Biochemist: How does a small helical binder hold on to a surface that mixes greasy side chains and proline rings with arginines and exposed backbone? That is the problem at this site on acylphosphatase from Latilactobacillus sakei subsp. sakei.

The target sequence is: MQKAVQLDVFGRVQGVGFRWTTKLVADRLGITGTVSNQPDGSVKIIAMGPDAILEQFIGAVKASPTPSGRVDRVVQTPLQDVSACHKFSVVG

The starting minibinder, of 85 residues, is: SKKEKIEKKLKRFIKNAESLIKLMKELYKNNKKDKKKRKEVKKVVKKLSKRLKKVKKRAKKGKITAEEAFEELKKIFDELIKYFP

Structural biologist: It has to cover nonpolar surface without stranding polar groups. All structures and binding effects here are computed, not measured. The binder's first helix lies against the target's helical Trp20, Thr21, Leu24 and Arg28 and its loop from Pro65 to Pro67. The third helix meets that loop too, along with target Ser68, Val16 and Gly17, and the tail reaches target Arg19 and Trp20. Each round makes replacements in the parent sequence, the best binder so far.

Biochemist: What does Lys74Val do in the third helix?

Structural biologist: It is predicted to be harmless, but no gain, so the parent sequence stays. Valine rests against target Pro67 as lysine does, suggesting that this contact needs no positive charge.

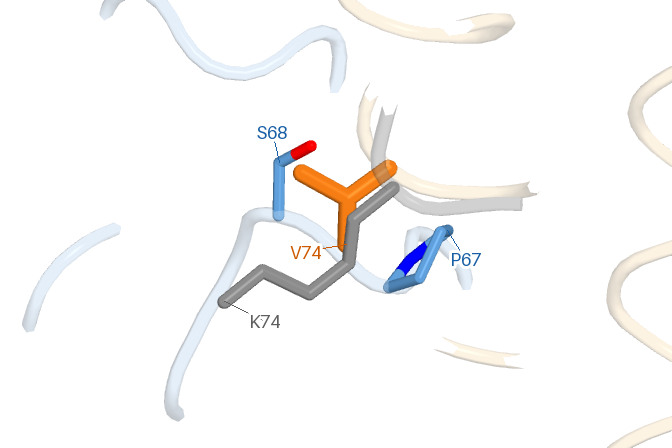
Lys74Val beside target Pro67 and Ser68, with the old side chain gray, the new one orange and target residues blue. Each close-up shows one of several predicted models, with close polar atoms joined by dashes; the text follows the consensus of the predictions, so the two can differ.

Biochemist: And Asn16Leu, in the first helix?

Structural biologist: That comes out behind in the prediction. Asparagine hydrogen-bonds to target Arg28 and the backbone of Pro65, bridging helix and loop. Leucine touches target Thr21 and Leu24 instead, which apparently cannot make up for those bonds. Asparagine stays.

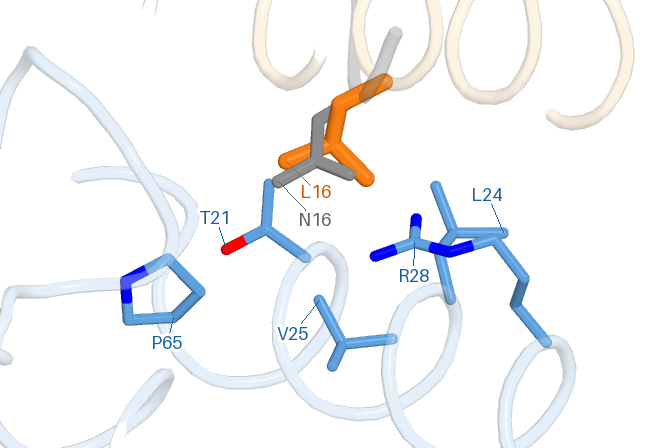
Asn16Leu among target Thr21, Leu24, Arg28 and Pro65.

Biochemist: What about reversing a charge with Lys74Glu?

Structural biologist: The design is less likely to bind, by the model, and is dropped. Glutamate gains a hydrogen bond to target Ser68 but leaves Pro67. Since lysine and valine both touch that ring, covering it may matter more.

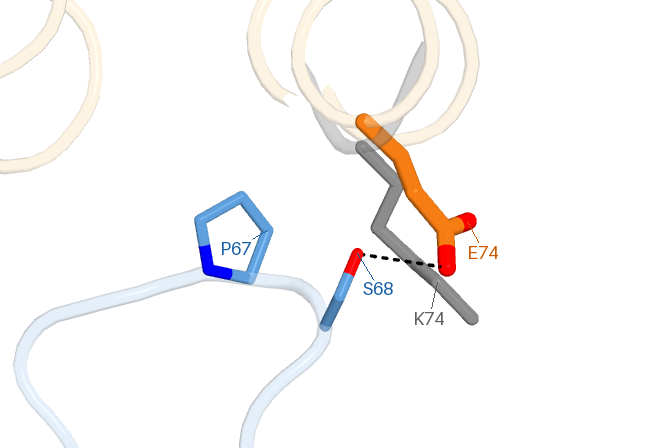
Lys74Glu near target Pro67 and Ser68.

Biochemist: How does Leu73Lys fare next door?

Structural biologist: It is predicted to be very harmful. Leucine only grazes target Pro67 and lysine finds no lasting partner, yet the whole binder shifts on the target. The leucine, which stays, may support the binder's own core, where a charge would be costly.

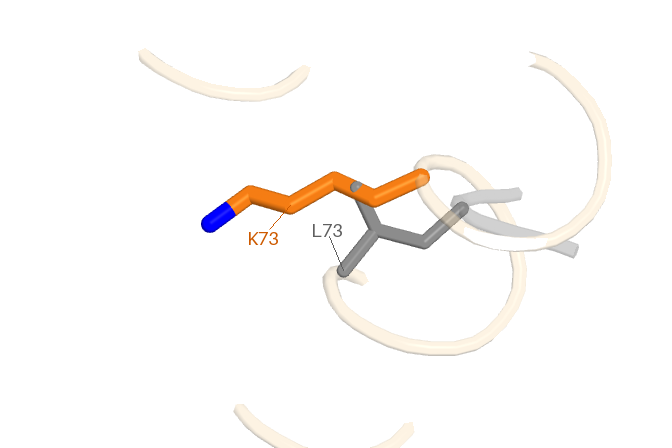
Leu73Lys, with the old binder laid onto the new pose.

Biochemist: What happens with Leu23Val in the first helix?

Structural biologist: It comes out about level in the prediction, so the parent sequence stands. The shorter valine loses leucine's contact with target Trp20, while binder Asn16 picks up target Leu24. The lost contact seems dispensable or compensated.

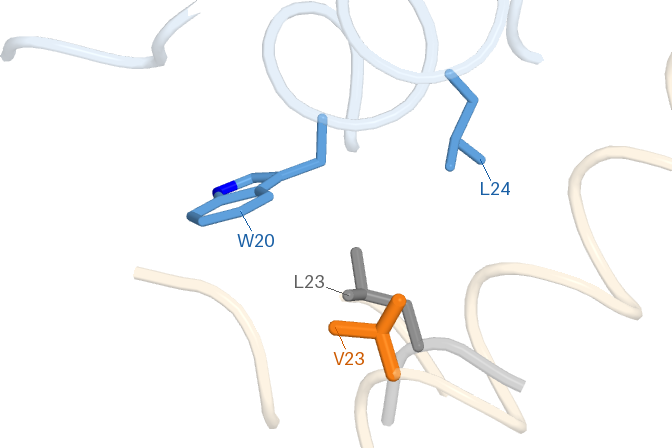
Leu23Val with target Trp20 and Leu24.

Biochemist: Suppose a round combines Phe13Tyr, Lys15Ile and Phe70His.

Structural biologist: The combination comes out ahead in the prediction and becomes the parent sequence. Tyrosine keeps the ring against target Pro65, Thr66 and Pro67 and adds a hydrogen bond to the backbone of Ser64. Isoleucine still touches target Arg28, without lysine's like charge. Histidine, in the third helix, preserves the contact with target Pro67. Binder Ser19 loses its bond to target Arg28. The new bond and reduced repulsion are plausible benefits, but no single replacement can take the credit.

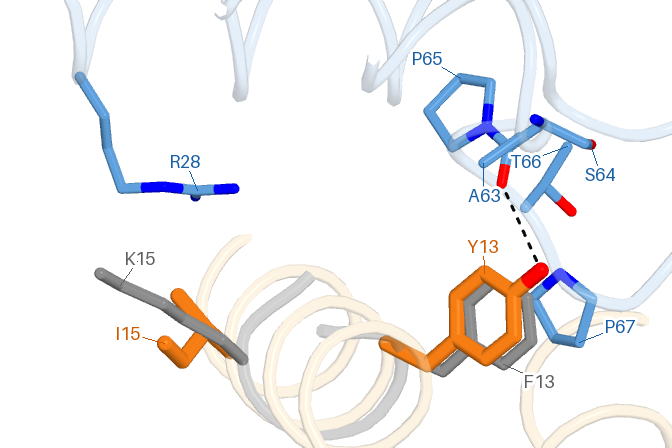
Phe13Tyr and Lys15Ile with target Arg28 and the stretch from Ala63 to Pro67.

Biochemist: From there, what do Tyr13Asn and Ile15Trp do?

Structural biologist: Together they are predicted to be harmful, and neither is kept. Asparagine retains only target Pro67, giving up Pro65, Thr66 and the Ser64 backbone bond. Tryptophan meets target Arg28 as isoleucine does. Poorer coverage of the loop is the likelier cause, though the effects aren't separated.

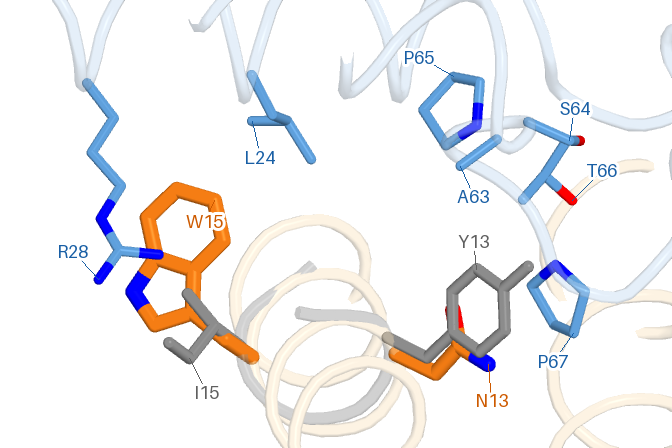
Tyr13Asn and Ile15Trp near target Leu24, Arg28 and Ser64 through Pro67.

Biochemist: What about Arg12Ile, also in the first helix?

Structural biologist: Binding is about as likely as before, by the model, so arginine stays. It lies against target Ala60, whereas isoleucine merely brushes Arg28. Binder Lys9 gains contact with target Ala63, perhaps offsetting the loss.

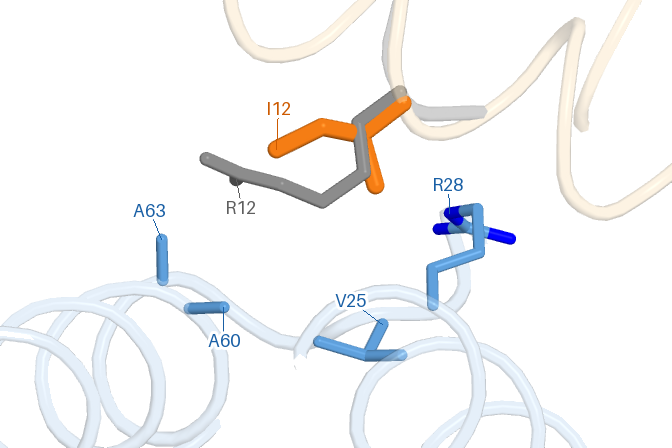
Arg12Ile with target Val25, Arg28, Ala60 and Ala63.

Biochemist: And Tyr13Ile paired with Leu73Arg?

Structural biologist: That pair comes out far behind in the prediction and is discarded. The binder changes position, and residue 13 leaves the target loop for Arg28. Arginine at 73 has no stable target contact in place of leucine's faint one with Pro67. This echoes Leu73Lys, suggesting that positive charge there is disruptive, although losing the tyrosine may contribute.

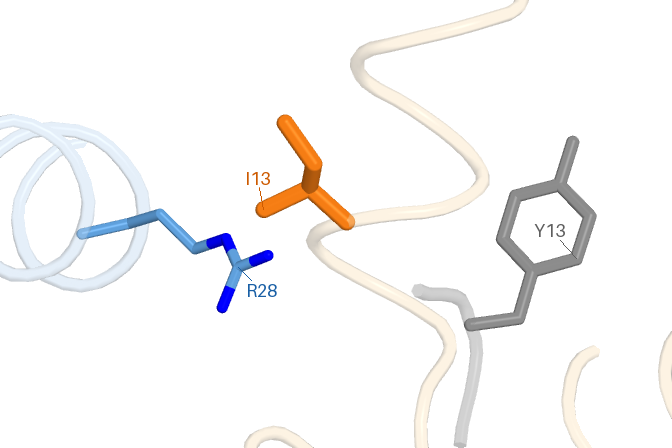
Tyr13Ile near target Arg28, with the old binder laid onto the new pose.

Biochemist: How does the tail respond to Phe84Leu?

Structural biologist: The replacement is predicted to be helpful and joins the parent sequence. Both side chains lean on target Trp20. With leucine, binder Pro85 also settles against that indole, though it loses its backbone bond to target Arg19. Farther off, binder Leu20 gains target Thr21 while binder Arg12 leaves target Ala60. The smaller residue may let the tail fit the tryptophan better.

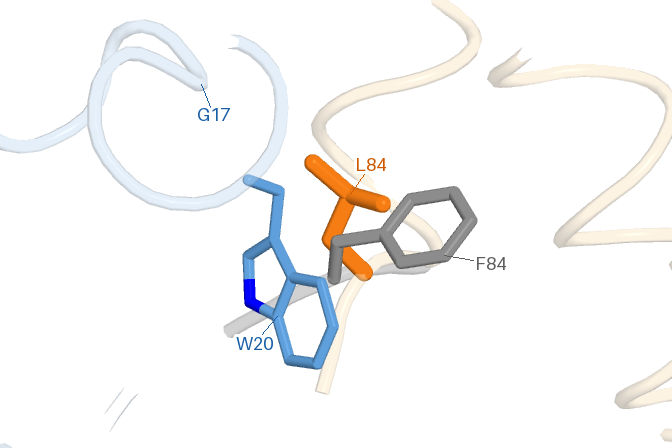
Phe84Leu beside target Gly17 and Trp20.

Biochemist: What comes of Tyr13Phe, Ile15Tyr and Ser19Thr together?

Structural biologist: They make the design much less likely to bind, by the model, so the parent sequence holds. Phenylalanine still covers the target loop but cannot bond to the Ser64 backbone. The new tyrosine and threonine keep the contacts with target Arg28 and Leu24, respectively, but binder Asn16 loses its hydrogen bond to that arginine. The missing bonds may explain the drop, though the blame can't be assigned to one replacement.

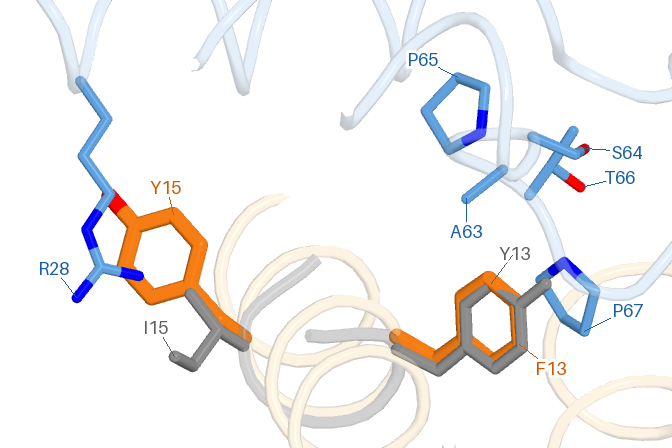
Tyr13Phe and Ile15Tyr with target Arg28 and Ala63 through Pro67.

Biochemist: What does Arg12Phe do?

Structural biologist: It makes the design more likely to bind, by the model, and is carried forward. Arginine by now only skims target Ala63, whereas phenylalanine nestles against Val25, Ala60 and Pro65. Binder Tyr13 also gains a bond to the backbone of target Ala63. The ring seems to span a nonpolar patch that isoleucine, in an earlier parent sequence, fails to engage.

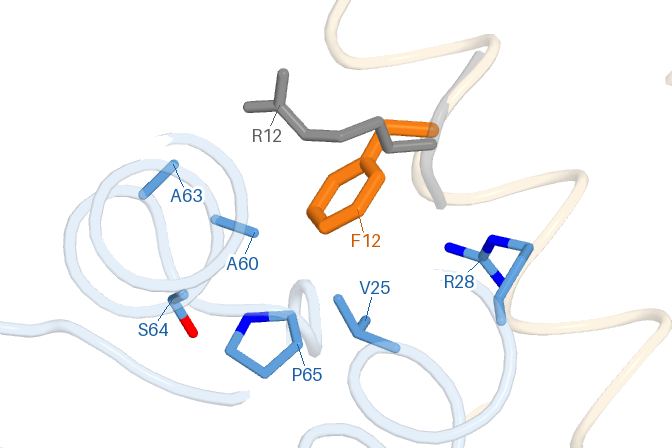
Arg12Phe among target Val25, Ala60, Ala63 and Pro65.

Biochemist: And a round with Phe12Trp, Tyr13Thr and Leu20Val?

Structural biologist: That set is predicted to be very harmful and is dropped. The binder cannot be placed reliably, so there are no new contacts to interpret. The original residues cover the target's Val25 patch, its proline loop and Leu24, and altering them all may remove too much support.

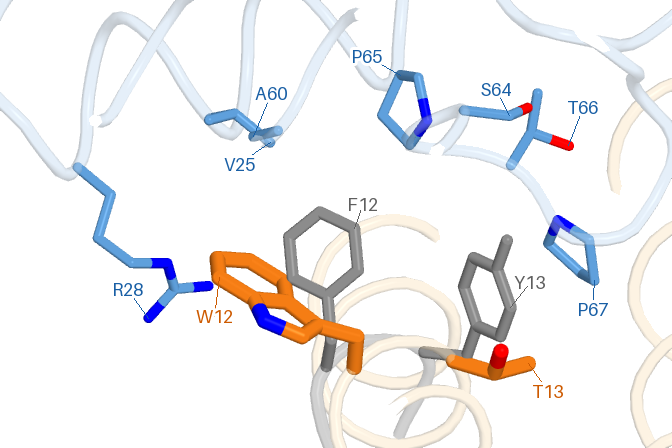
Tyr13Thr and Phe12Trp with target Val25, Ala60 and Ser64 through Pro67.

Biochemist: Back in the tail, what about Leu84Tyr?

Structural biologist: It comes out behind in the prediction, so leucine remains. Tyrosine still meets target Trp20, but binder Pro85 trades its snug contact with that residue for backbone hydrogen bonds to target Arg19 and Trp20. Phenylalanine gives the same arrangement, which suggests that an aromatic ring here hinders the tail's fit.

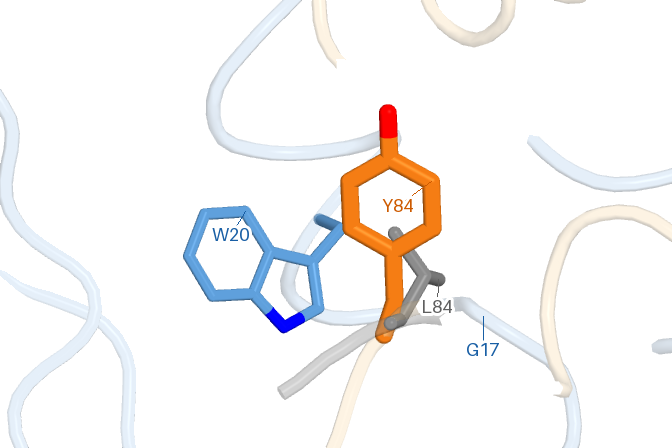
Leu84Tyr beside target Gly17 and Trp20.

Biochemist: How does Leu20Phe fare in the first helix?

Structural biologist: It is predicted to be harmless, without an advantage, and isn't adopted. Phenylalanine keeps target Leu24 and adds Thr21, and binder Leu27 reaches target Trp20. However, binder Lys9 loses its bond to the backbone of target Ala63, so the changes may cancel.

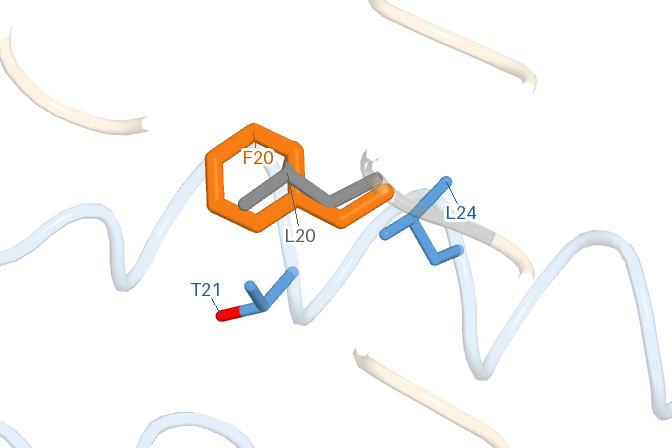
Leu20Phe with target Thr21 and Leu24.

Biochemist: What about Met24Val with Ile81Asn?

Structural biologist: The pair comes out ahead in the prediction and enters the parent sequence. Binder residue 24, in the first helix, has no persistent target contact in either form. In the third helix, isoleucine lies against target Val16 and Gly17, while asparagine still touches Val16 and hydrogen-bonds to its backbone and to target Ser68. Bridging those loops is a plausible explanation, but valine could contribute from within the binder.

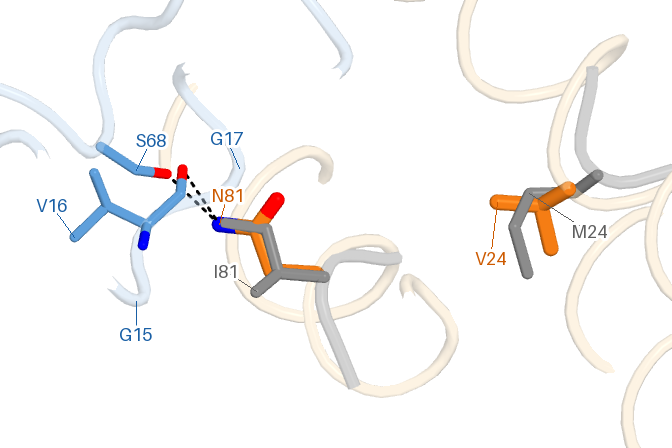
Ile81Asn and Met24Val, with target Gly15, Val16, Gly17 and Ser68.

Biochemist: Which design is best overall?

Structural biologist: That one, which comes out far ahead of the start in the prediction and has a confidently modelled interface. It carries Arg12Phe, Phe13Tyr, Lys15Ile, Met24Val, Phe70His, Ile81Asn and Phe84Leu.

Its sequence is: SKKEKIEKKLKFYIINAESLIKLVKELYKNNKKDKKKRKEVKKVVKKLSKRLKKVKKRAKKGKITAEEAHEELKKIFDELNKYLP

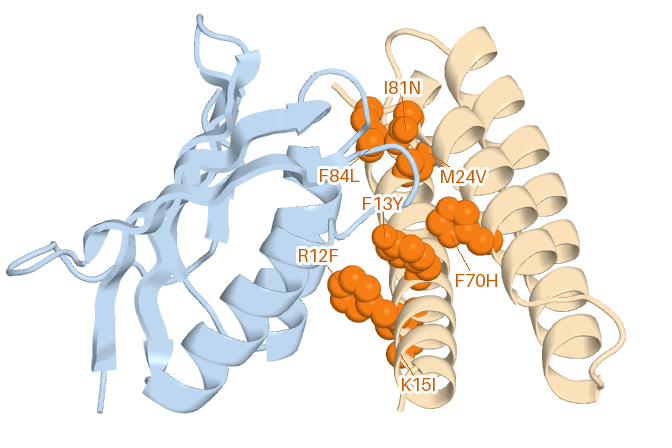
The final complex, with the target pale blue, the binder pale orange and side chains that differ from the start as orange spheres.

Biochemist: So what does this target want from a binder?

Structural biologist: The predictions favor nonpolar cover joined to well-placed hydrogen bonds. On the binder's first helix, that means phenylalanine at 12 for target Val25, Ala60 and Pro65, tyrosine at 13 for the proline loop and nearby backbone, and asparagine at 16 to link target Arg28 and Pro65. Uncharged isoleucine at 15 appears to suit that arginine, and asparagine at 81 the target's Val16 and Ser68, although positions 13, 15 and 81 are judged only in combinations.

Around target Pro67, the favored design keeps binder His70, Phe77 and a side chain at 74 that touches the ring. Beside target Trp20, leucine at 84 is preferred to phenylalanine or tyrosine. The predictions argue against positive charge at binder position 73, glutamate at 74, leucine at 16 and combinations that remove Tyr13. They also suggest avoiding a new hydrogen bond when its price is close contact with target Pro67 or Trp20.